# Side-chain changes in a minibinder against Immunity protein 50

The binder covers a surface of Immunity protein 50, from Bacillaceae, where β-strands present nonpolar side chains and the surrounding loops are rich in acidic residues. All structures and binding effects described here are computed, not measured.

Target sequence (possibly a single domain): MWNDYFSDDKFISMIYSNVPPLKNLRIEKIEISREGDRITIGFDLPMFPDKPPKKWLEKGYSTAFIEIDFFDIKEVNIQSNESSYRGDIEINKDNEADIFTVRIIGTVKTSIKAGVGIIQSVKGY

Starting binder, 69 residues: SEKEAFRKEFKEFKELSKELIKRHPKQNRGIESFAKFQVRRLIKKYPNEEYAKQLKKFLAELEEKLKKR

Binder helices 1 and 2, with their connecting loop, lie over target Phe71, Val116 and Ile118. Each trial changes two binder residues in the current lead, initially the starting design, and is compared with that lead. Contact partners always belong to the target.

## Trial 1: asparagine in place of His24, tyrosine in place of Phe37

In the binder's loop, His24 rests against target Lys93 and hydrogen-bonds to Asp98. Phe37, in helix 2, lies on target Arg38 and Phe71. According to the prediction, the pair makes the binder better at holding the target, and it becomes the current lead. Asn24 hydrogen-bonds to Lys93, while Tyr37 keeps the ring contacts and also reaches Glu35. Either change may better suit these charged surroundings.

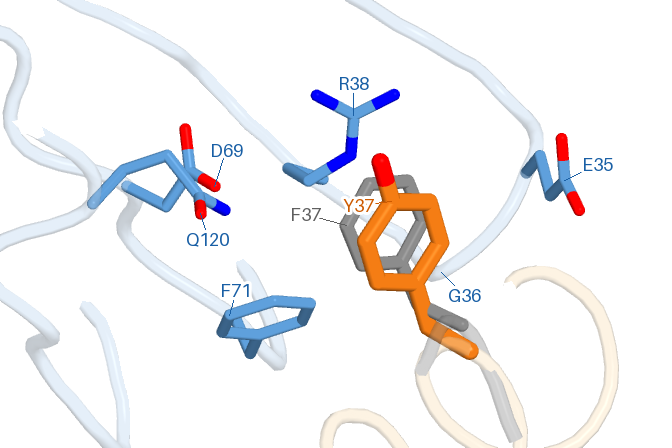
Tyrosine in place of Phe37 near target Glu35, Arg38 and Phe71, with the old side chain gray, the new one orange and target residues blue. Here and below, any dashes link polar atoms that lie close in one sampled model; the text counts only contacts that most of the models share.

## Trial 2: methionine in place of both Leu16 and Tyr37

Leu16, in helix 1, touches target Ser7, Asp8 and Ile118, and Tyr37 spans Glu35, Arg38 and Phe71. As a result of the changes, much predicted affinity is lost. The binder shifts, bringing Met16 to target Arg34 and Phe71 and leaving Met37 with only glancing contacts. Flexible chains may locate the helices less well.

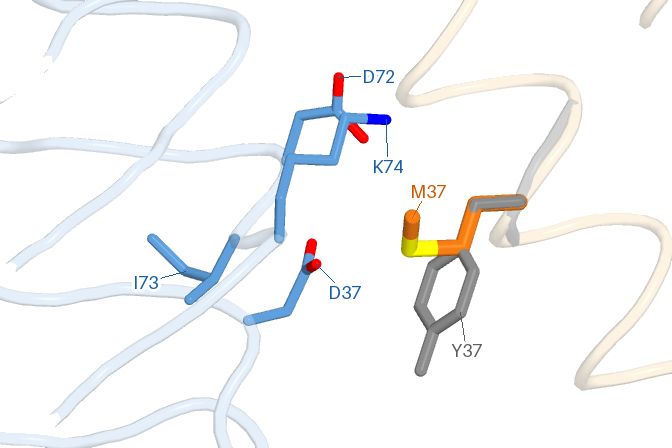
Methionine in place of Tyr37 near target Asp37, Asp72 and Ile73, with the earlier binder superposed on the new pose.

## Trial 3: asparagine in place of Ser33, valine in place of Tyr37

Both original helix 2 residues contact target Phe71. With these changes, the binder is expected to bind far less tightly. It sits differently, and both replacements merely graze the target. Valine probably lacks the ring's reach, and both newcomers are poor helix formers.

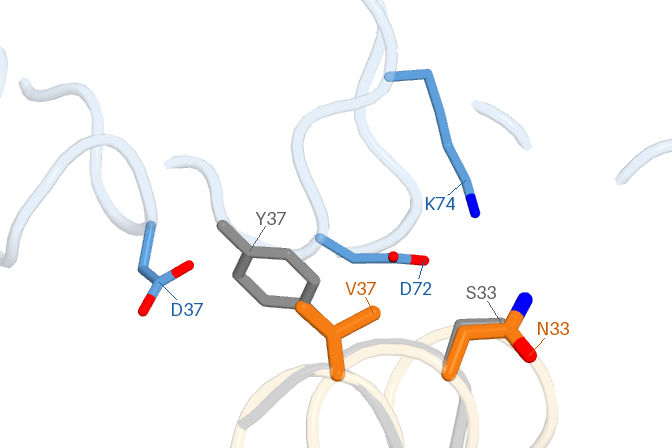
Asparagine in place of Ser33 and valine in place of Tyr37 near target Asp37, Asp72 and Lys74, with the earlier binder superposed on the new pose.

## Trial 4: aspartate in place of Asn24, histidine in place of Arg29

Asn24 hydrogen-bonds to target Lys93, and Arg29, in helix 2, forms a salt bridge with Asp72. The model suggests that the changes leave affinity far lower than before. Asp24 pairs with Lys93 but lies close to the like-charged Asp98, and His29 touches Asp72 without a salt bridge. Both plausibly worsen the match to an acidic surface.

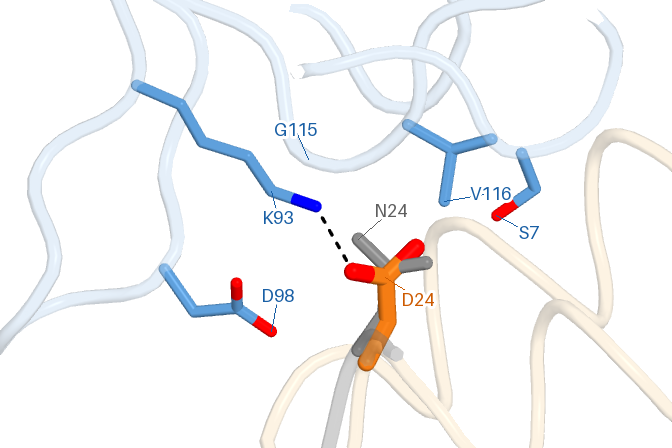
Aspartate in place of Asn24 near target Lys93 and Asp98.

## Trial 5: threonine in place of Arg23, tyrosine in place of Arg40

Arg23, in helix 1, touches target Ser7 and hydrogen-bonds to the backbone of Asp4 and Phe6. Arg40, in helix 2, pairs with Glu35. The binder is predicted to be about equally good at holding the target, so the current lead stays. Thr23 keeps only a backbone bond to Lys93, and Tyr40 lies against Glu35. The lost polar bonds may be worth little in competition with water.

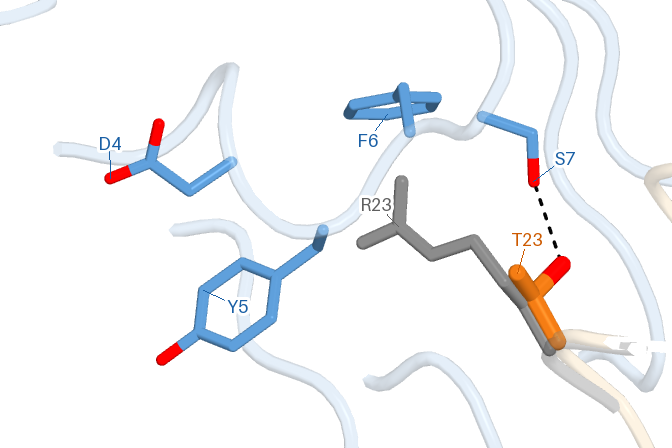
Threonine in place of Arg23 near target Asp4, Phe6 and Ser7.

## Trial 6: alanine in place of Ser17, histidine in place of Asn24

Ser17, in helix 1, has no lasting target contact, whereas Asn24 bonds to Lys93. As a result of the pair, predicted affinity is lost. His24 again bonds to Asp98, and neighboring binder residues give up contacts with Lys93, Ala97 and Asp98. Since Ala17 also stays clear of the target, histidine is the likelier cause.

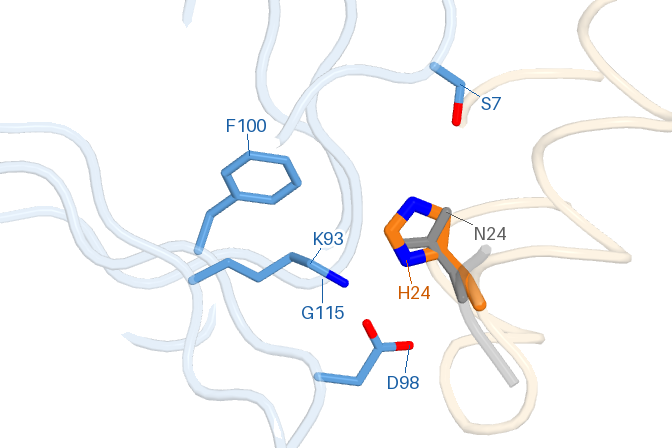
Histidine in place of Asn24 near target Lys93 and Asp98.

## Trial 7: isoleucine in place of Gln27, leucine in place of Phe34

In the loop, Gln27 hydrogen-bonds to the backbone of target Ala97 and touches Asp98 and Gly115. Phe34, in helix 2, covers Phe71 and Ile118. The variant is expected to bind far less tightly. It has no reliable placement, so its contacts cannot be read, although isoleucine's side chain cannot supply glutamine's hydrogen bond.

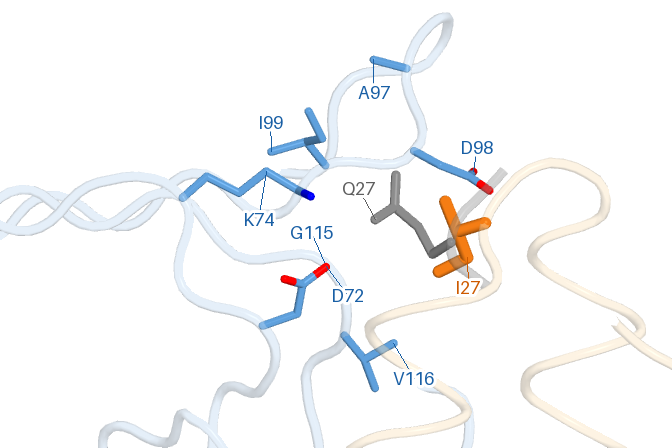
Isoleucine in place of Gln27 near target Ala97, Asp98 and Gly115, with the variant superposed on the earlier pose.

## Trial 8: asparagine in place of Gly30, serine in place of Tyr37

Gly30, in helix 2, makes a backbone hydrogen bond to target Asp72, and Tyr37 lies across Glu35, Arg38 and Phe71. The model puts affinity far lower than before. The binder moves, and neither replacement makes firm contact. Asparagine may crowd a close approach, while serine cannot cover the ring's footprint.

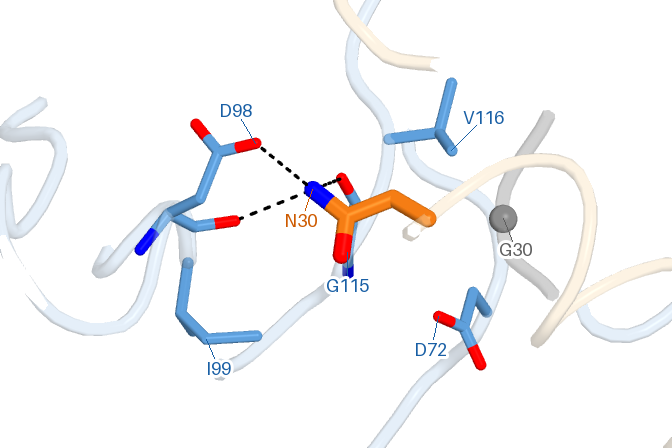
Asparagine in place of Gly30 near target Asp98, Gly115 and Val116.

## Trial 9: asparagine in place of Arg23, methionine in place of Phe34

Arg23 reaches the backbone of target Asp4 and Phe6, while Phe34 rests on Phe71 and Ile118. According to the prediction, this variant holds the target better, and it becomes the current lead. Asn23 hydrogen-bonds to Ser7, Met34 keeps both nonpolar contacts, and binder Gln38 gains a bond to Gln120. Pliable methionine may let helix 2 settle, though the two changes cannot be separated.

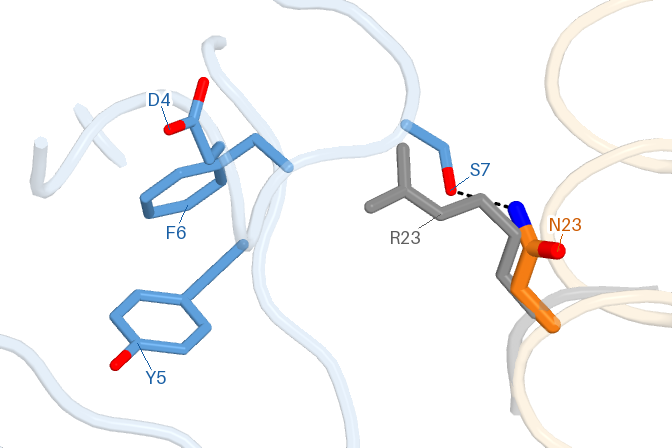
Asparagine in place of Arg23 near target Asp4, Phe6 and Ser7.

## Trial 10: asparagine in place of Pro25, glutamate in place of Tyr37

Pro25, in the loop, brushes target Asp98, and Tyr37 contacts Arg38 and Phe71. As a result of the changes, predicted affinity falls sharply. Asn25 likewise brushes Asp98. Glu37 keeps both contacts and forms a salt bridge with Arg38, while binder Arg40 loses its bridge to Glu35. The new ion pair probably cannot replace an aromatic face, and losing proline may loosen the loop.

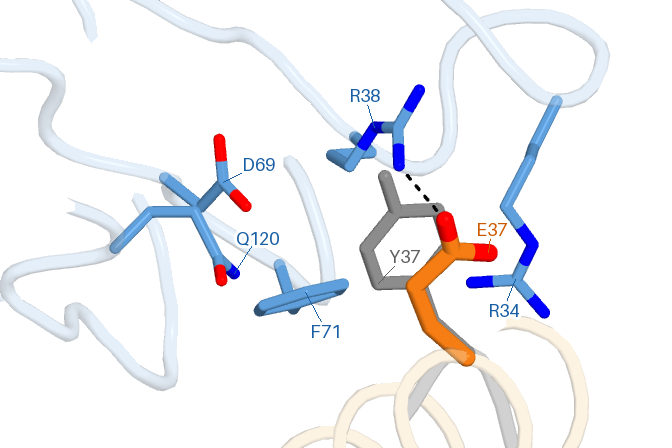
Glutamate in place of Tyr37 near target Arg38 and Phe71.

## Trial 11: threonine in place of Gln38, glycine in place of Arg40

On binder helix 2, Gln38 hydrogen-bonds to target Gln120 and Arg40 pairs with Glu35. With both replaced, the binder is expected to bind about as tightly, and the current lead is retained. Neither new residue keeps a steady contact, suggesting that these peripheral bonds contribute little.

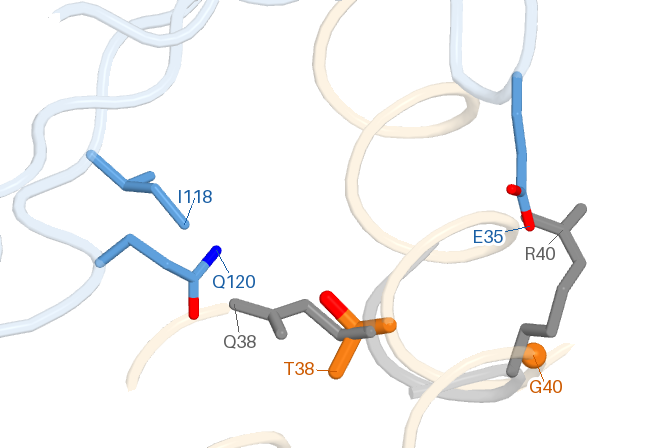
Threonine in place of Gln38 and glycine in place of Arg40 near target Glu35 and Gln120.

## Trial 12: histidine in place of Asn24, phenylalanine in place of Met34

Asn24 bonds to target Lys93, and Met34 covers Phe71 and Ile118. The model suggests that restoring the starting residues leaves affinity lower than before. His24 contacts Lys93, Asp98 and Phe100, Phe34 keeps the nonpolar contacts, and the bond to Gln120 disappears. The contacts offer no clear explanation, but the result agrees with trial 6 in disfavoring histidine.

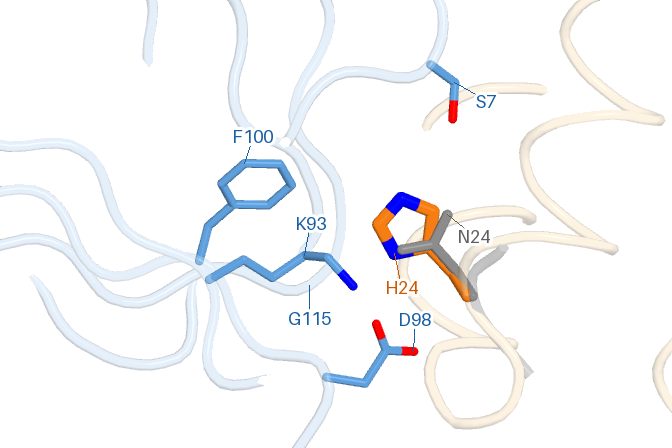
Histidine in place of Asn24 near target Lys93, Asp98 and Phe100.

## Trial 13: alanine in place of both Glu19 and Gly30

Glu19, in helix 1, grazes target Ser7, and Gly30 only skims Phe71, Asp72 and Val116. The changes are predicted to make the binder better at holding the target, and the variant becomes the current lead. Ala19 still grazes Ser7, while Ala30 fits against Asp72, Gly115 and Val116. Its methyl group probably fills a small gap and steadies the helix, though removing a negative charge may also help.

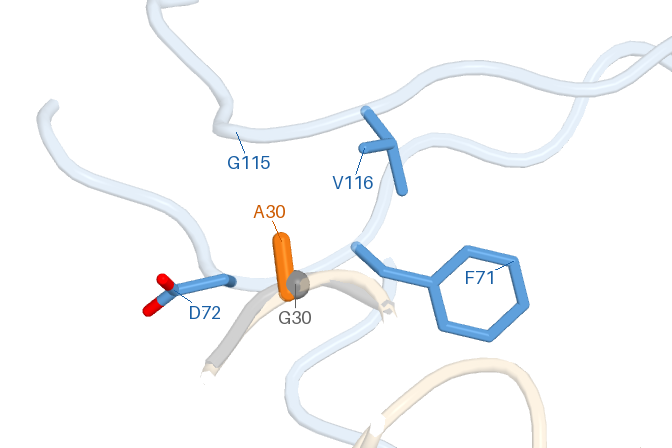
Alanine in place of Gly30 near target Asp72, Gly115 and Val116.

## Trial 14: histidine in place of Met34, glutamate in place of Arg41

Met34 lies on target Phe71 and Ile118, and Arg41, further along helix 2, just reaches Gln120. As a result of the pair, computed affinity is lost. His34 retains both contacts, but Glu41 makes no lasting one. A polar ring may suit this nonpolar patch poorly, and the charge reversal may be unfavorable near an acidic surface.

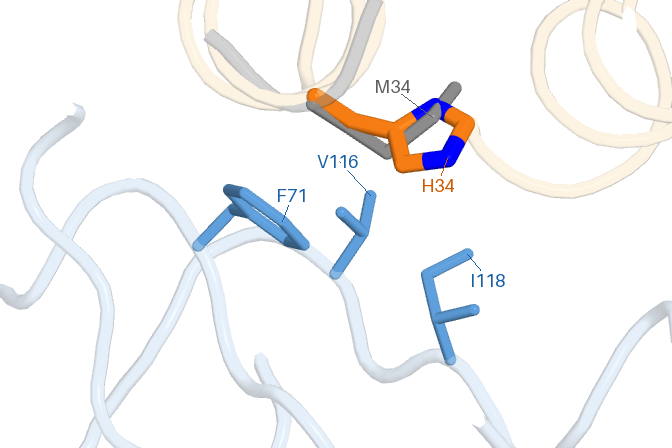
Histidine in place of Met34 near target Phe71 and Ile118.

## Trial 15: aspartate in place of Ala19, leucine in place of Met34

Ala19 lightly touches target Ser7, while Met34 contacts Phe71 and Ile118. With these changes, the binder is expected to bind much less tightly. Asp19 remains marginal and Leu34 even adds Val116, so the contacts do not explain the drop. Aspartate's charge and weak helix propensity, or leucine's branching, could be responsible.

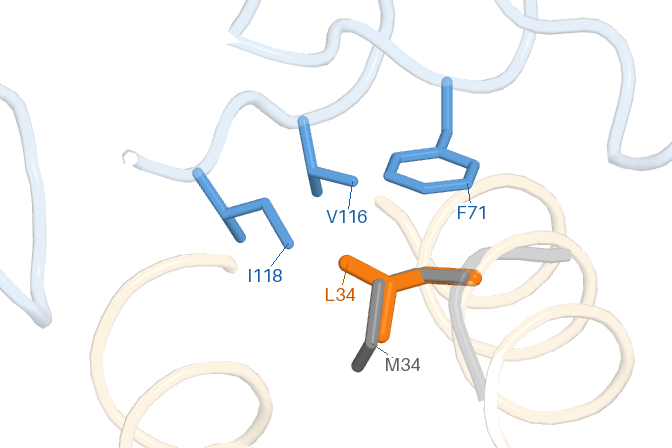
Leucine in place of Met34 near target Phe71, Val116 and Ile118.

## Trial 16: glutamine in place of both Tyr37 and Arg41

Tyr37 spans target Glu35, Arg38 and Phe71, whereas Arg41 only brushes Gln120. The model leaves affinity far lower than before and cannot place the binder with confidence. Loss of the ring is the likelier cause, since every nonaromatic replacement at position 37 accompanies a large predicted decline.

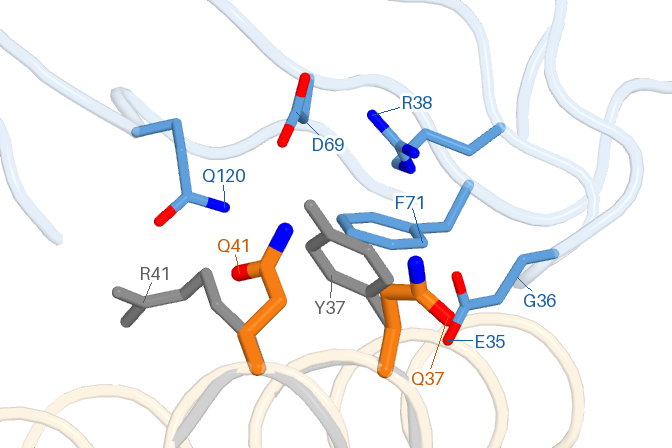
Glutamine in place of Tyr37 and Arg41 near target Arg38, Phe71 and Gln120, with the variant superposed on the earlier pose.

## Trial 17: histidine in place of Gln27, alanine in place of Met34

Gln27 bonds to the backbone of target Asp98 and touches Gly115 and Val116, and Met34 bridges Phe71 and Ile118. According to the prediction, the pair makes the binder worse at holding the target. His27 bonds to the Ala97 and Asp98 backbone but leaves Val116, and Ala34 no longer reaches Ile118. Reduced nonpolar coverage is a plausible reason.

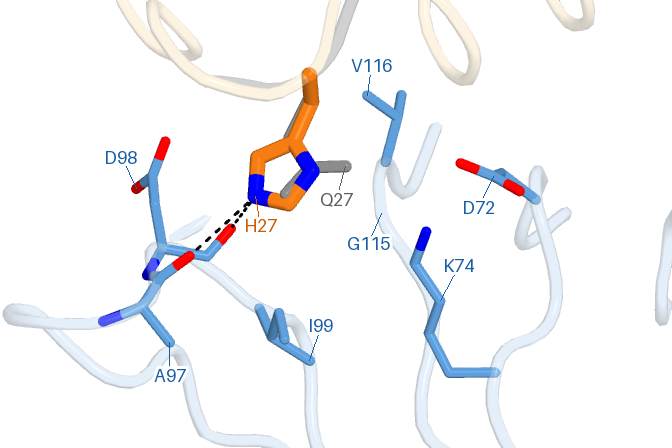
Histidine in place of Gln27 near target Ala97, Asp98, Gly115 and Val116.

## The resulting design

The best design comes from trial 13 and carries Ala19, Asn23, Asn24, Ala30, Met34 and Tyr37. It is predicted to bind far better than the starting design, with a confidently modelled interface.

Final binder: SEKEAFRKEFKEFKELSKALIKNNPKQNRAIESMAKYQVRRLIKKYPNEEYAKQLKKFLAELEEKLKKR

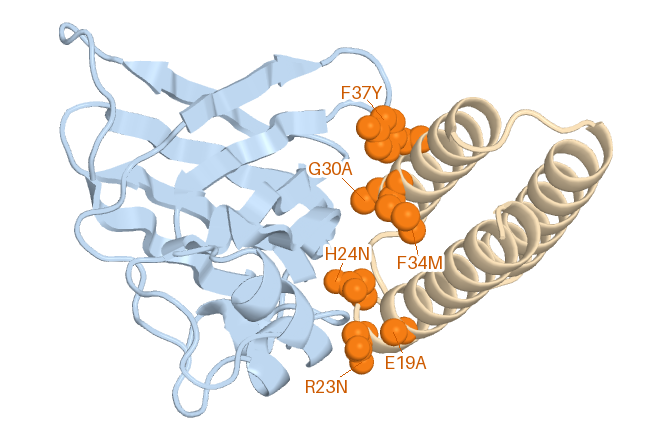
The final complex, with the target pale blue, the binder pale orange and side chains that differ from the start as orange spheres.

## What the predictions favor

Because changes come in pairs, individual preferences remain inferences. The predictions favor nonpolar coverage of target Phe71, Val116 and Ile118, supplied by an aromatic ring at binder position 37, methionine at 34, a small alanine at 30 and the original Leu16. Around this core they favor neutral hydrogen-bonding side chains: Asn23 toward target Ser7, Asn24 toward Lys93 and Gln27 toward the Asp98 backbone. Binder Arg29 is best left paired with target Asp72, whereas binder positions 38 and 40 appear tolerant.

The changes to avoid are removal of the ring at 37, leucine at 34, histidine at 24 and added negative charge, even where it offers a new salt bridge.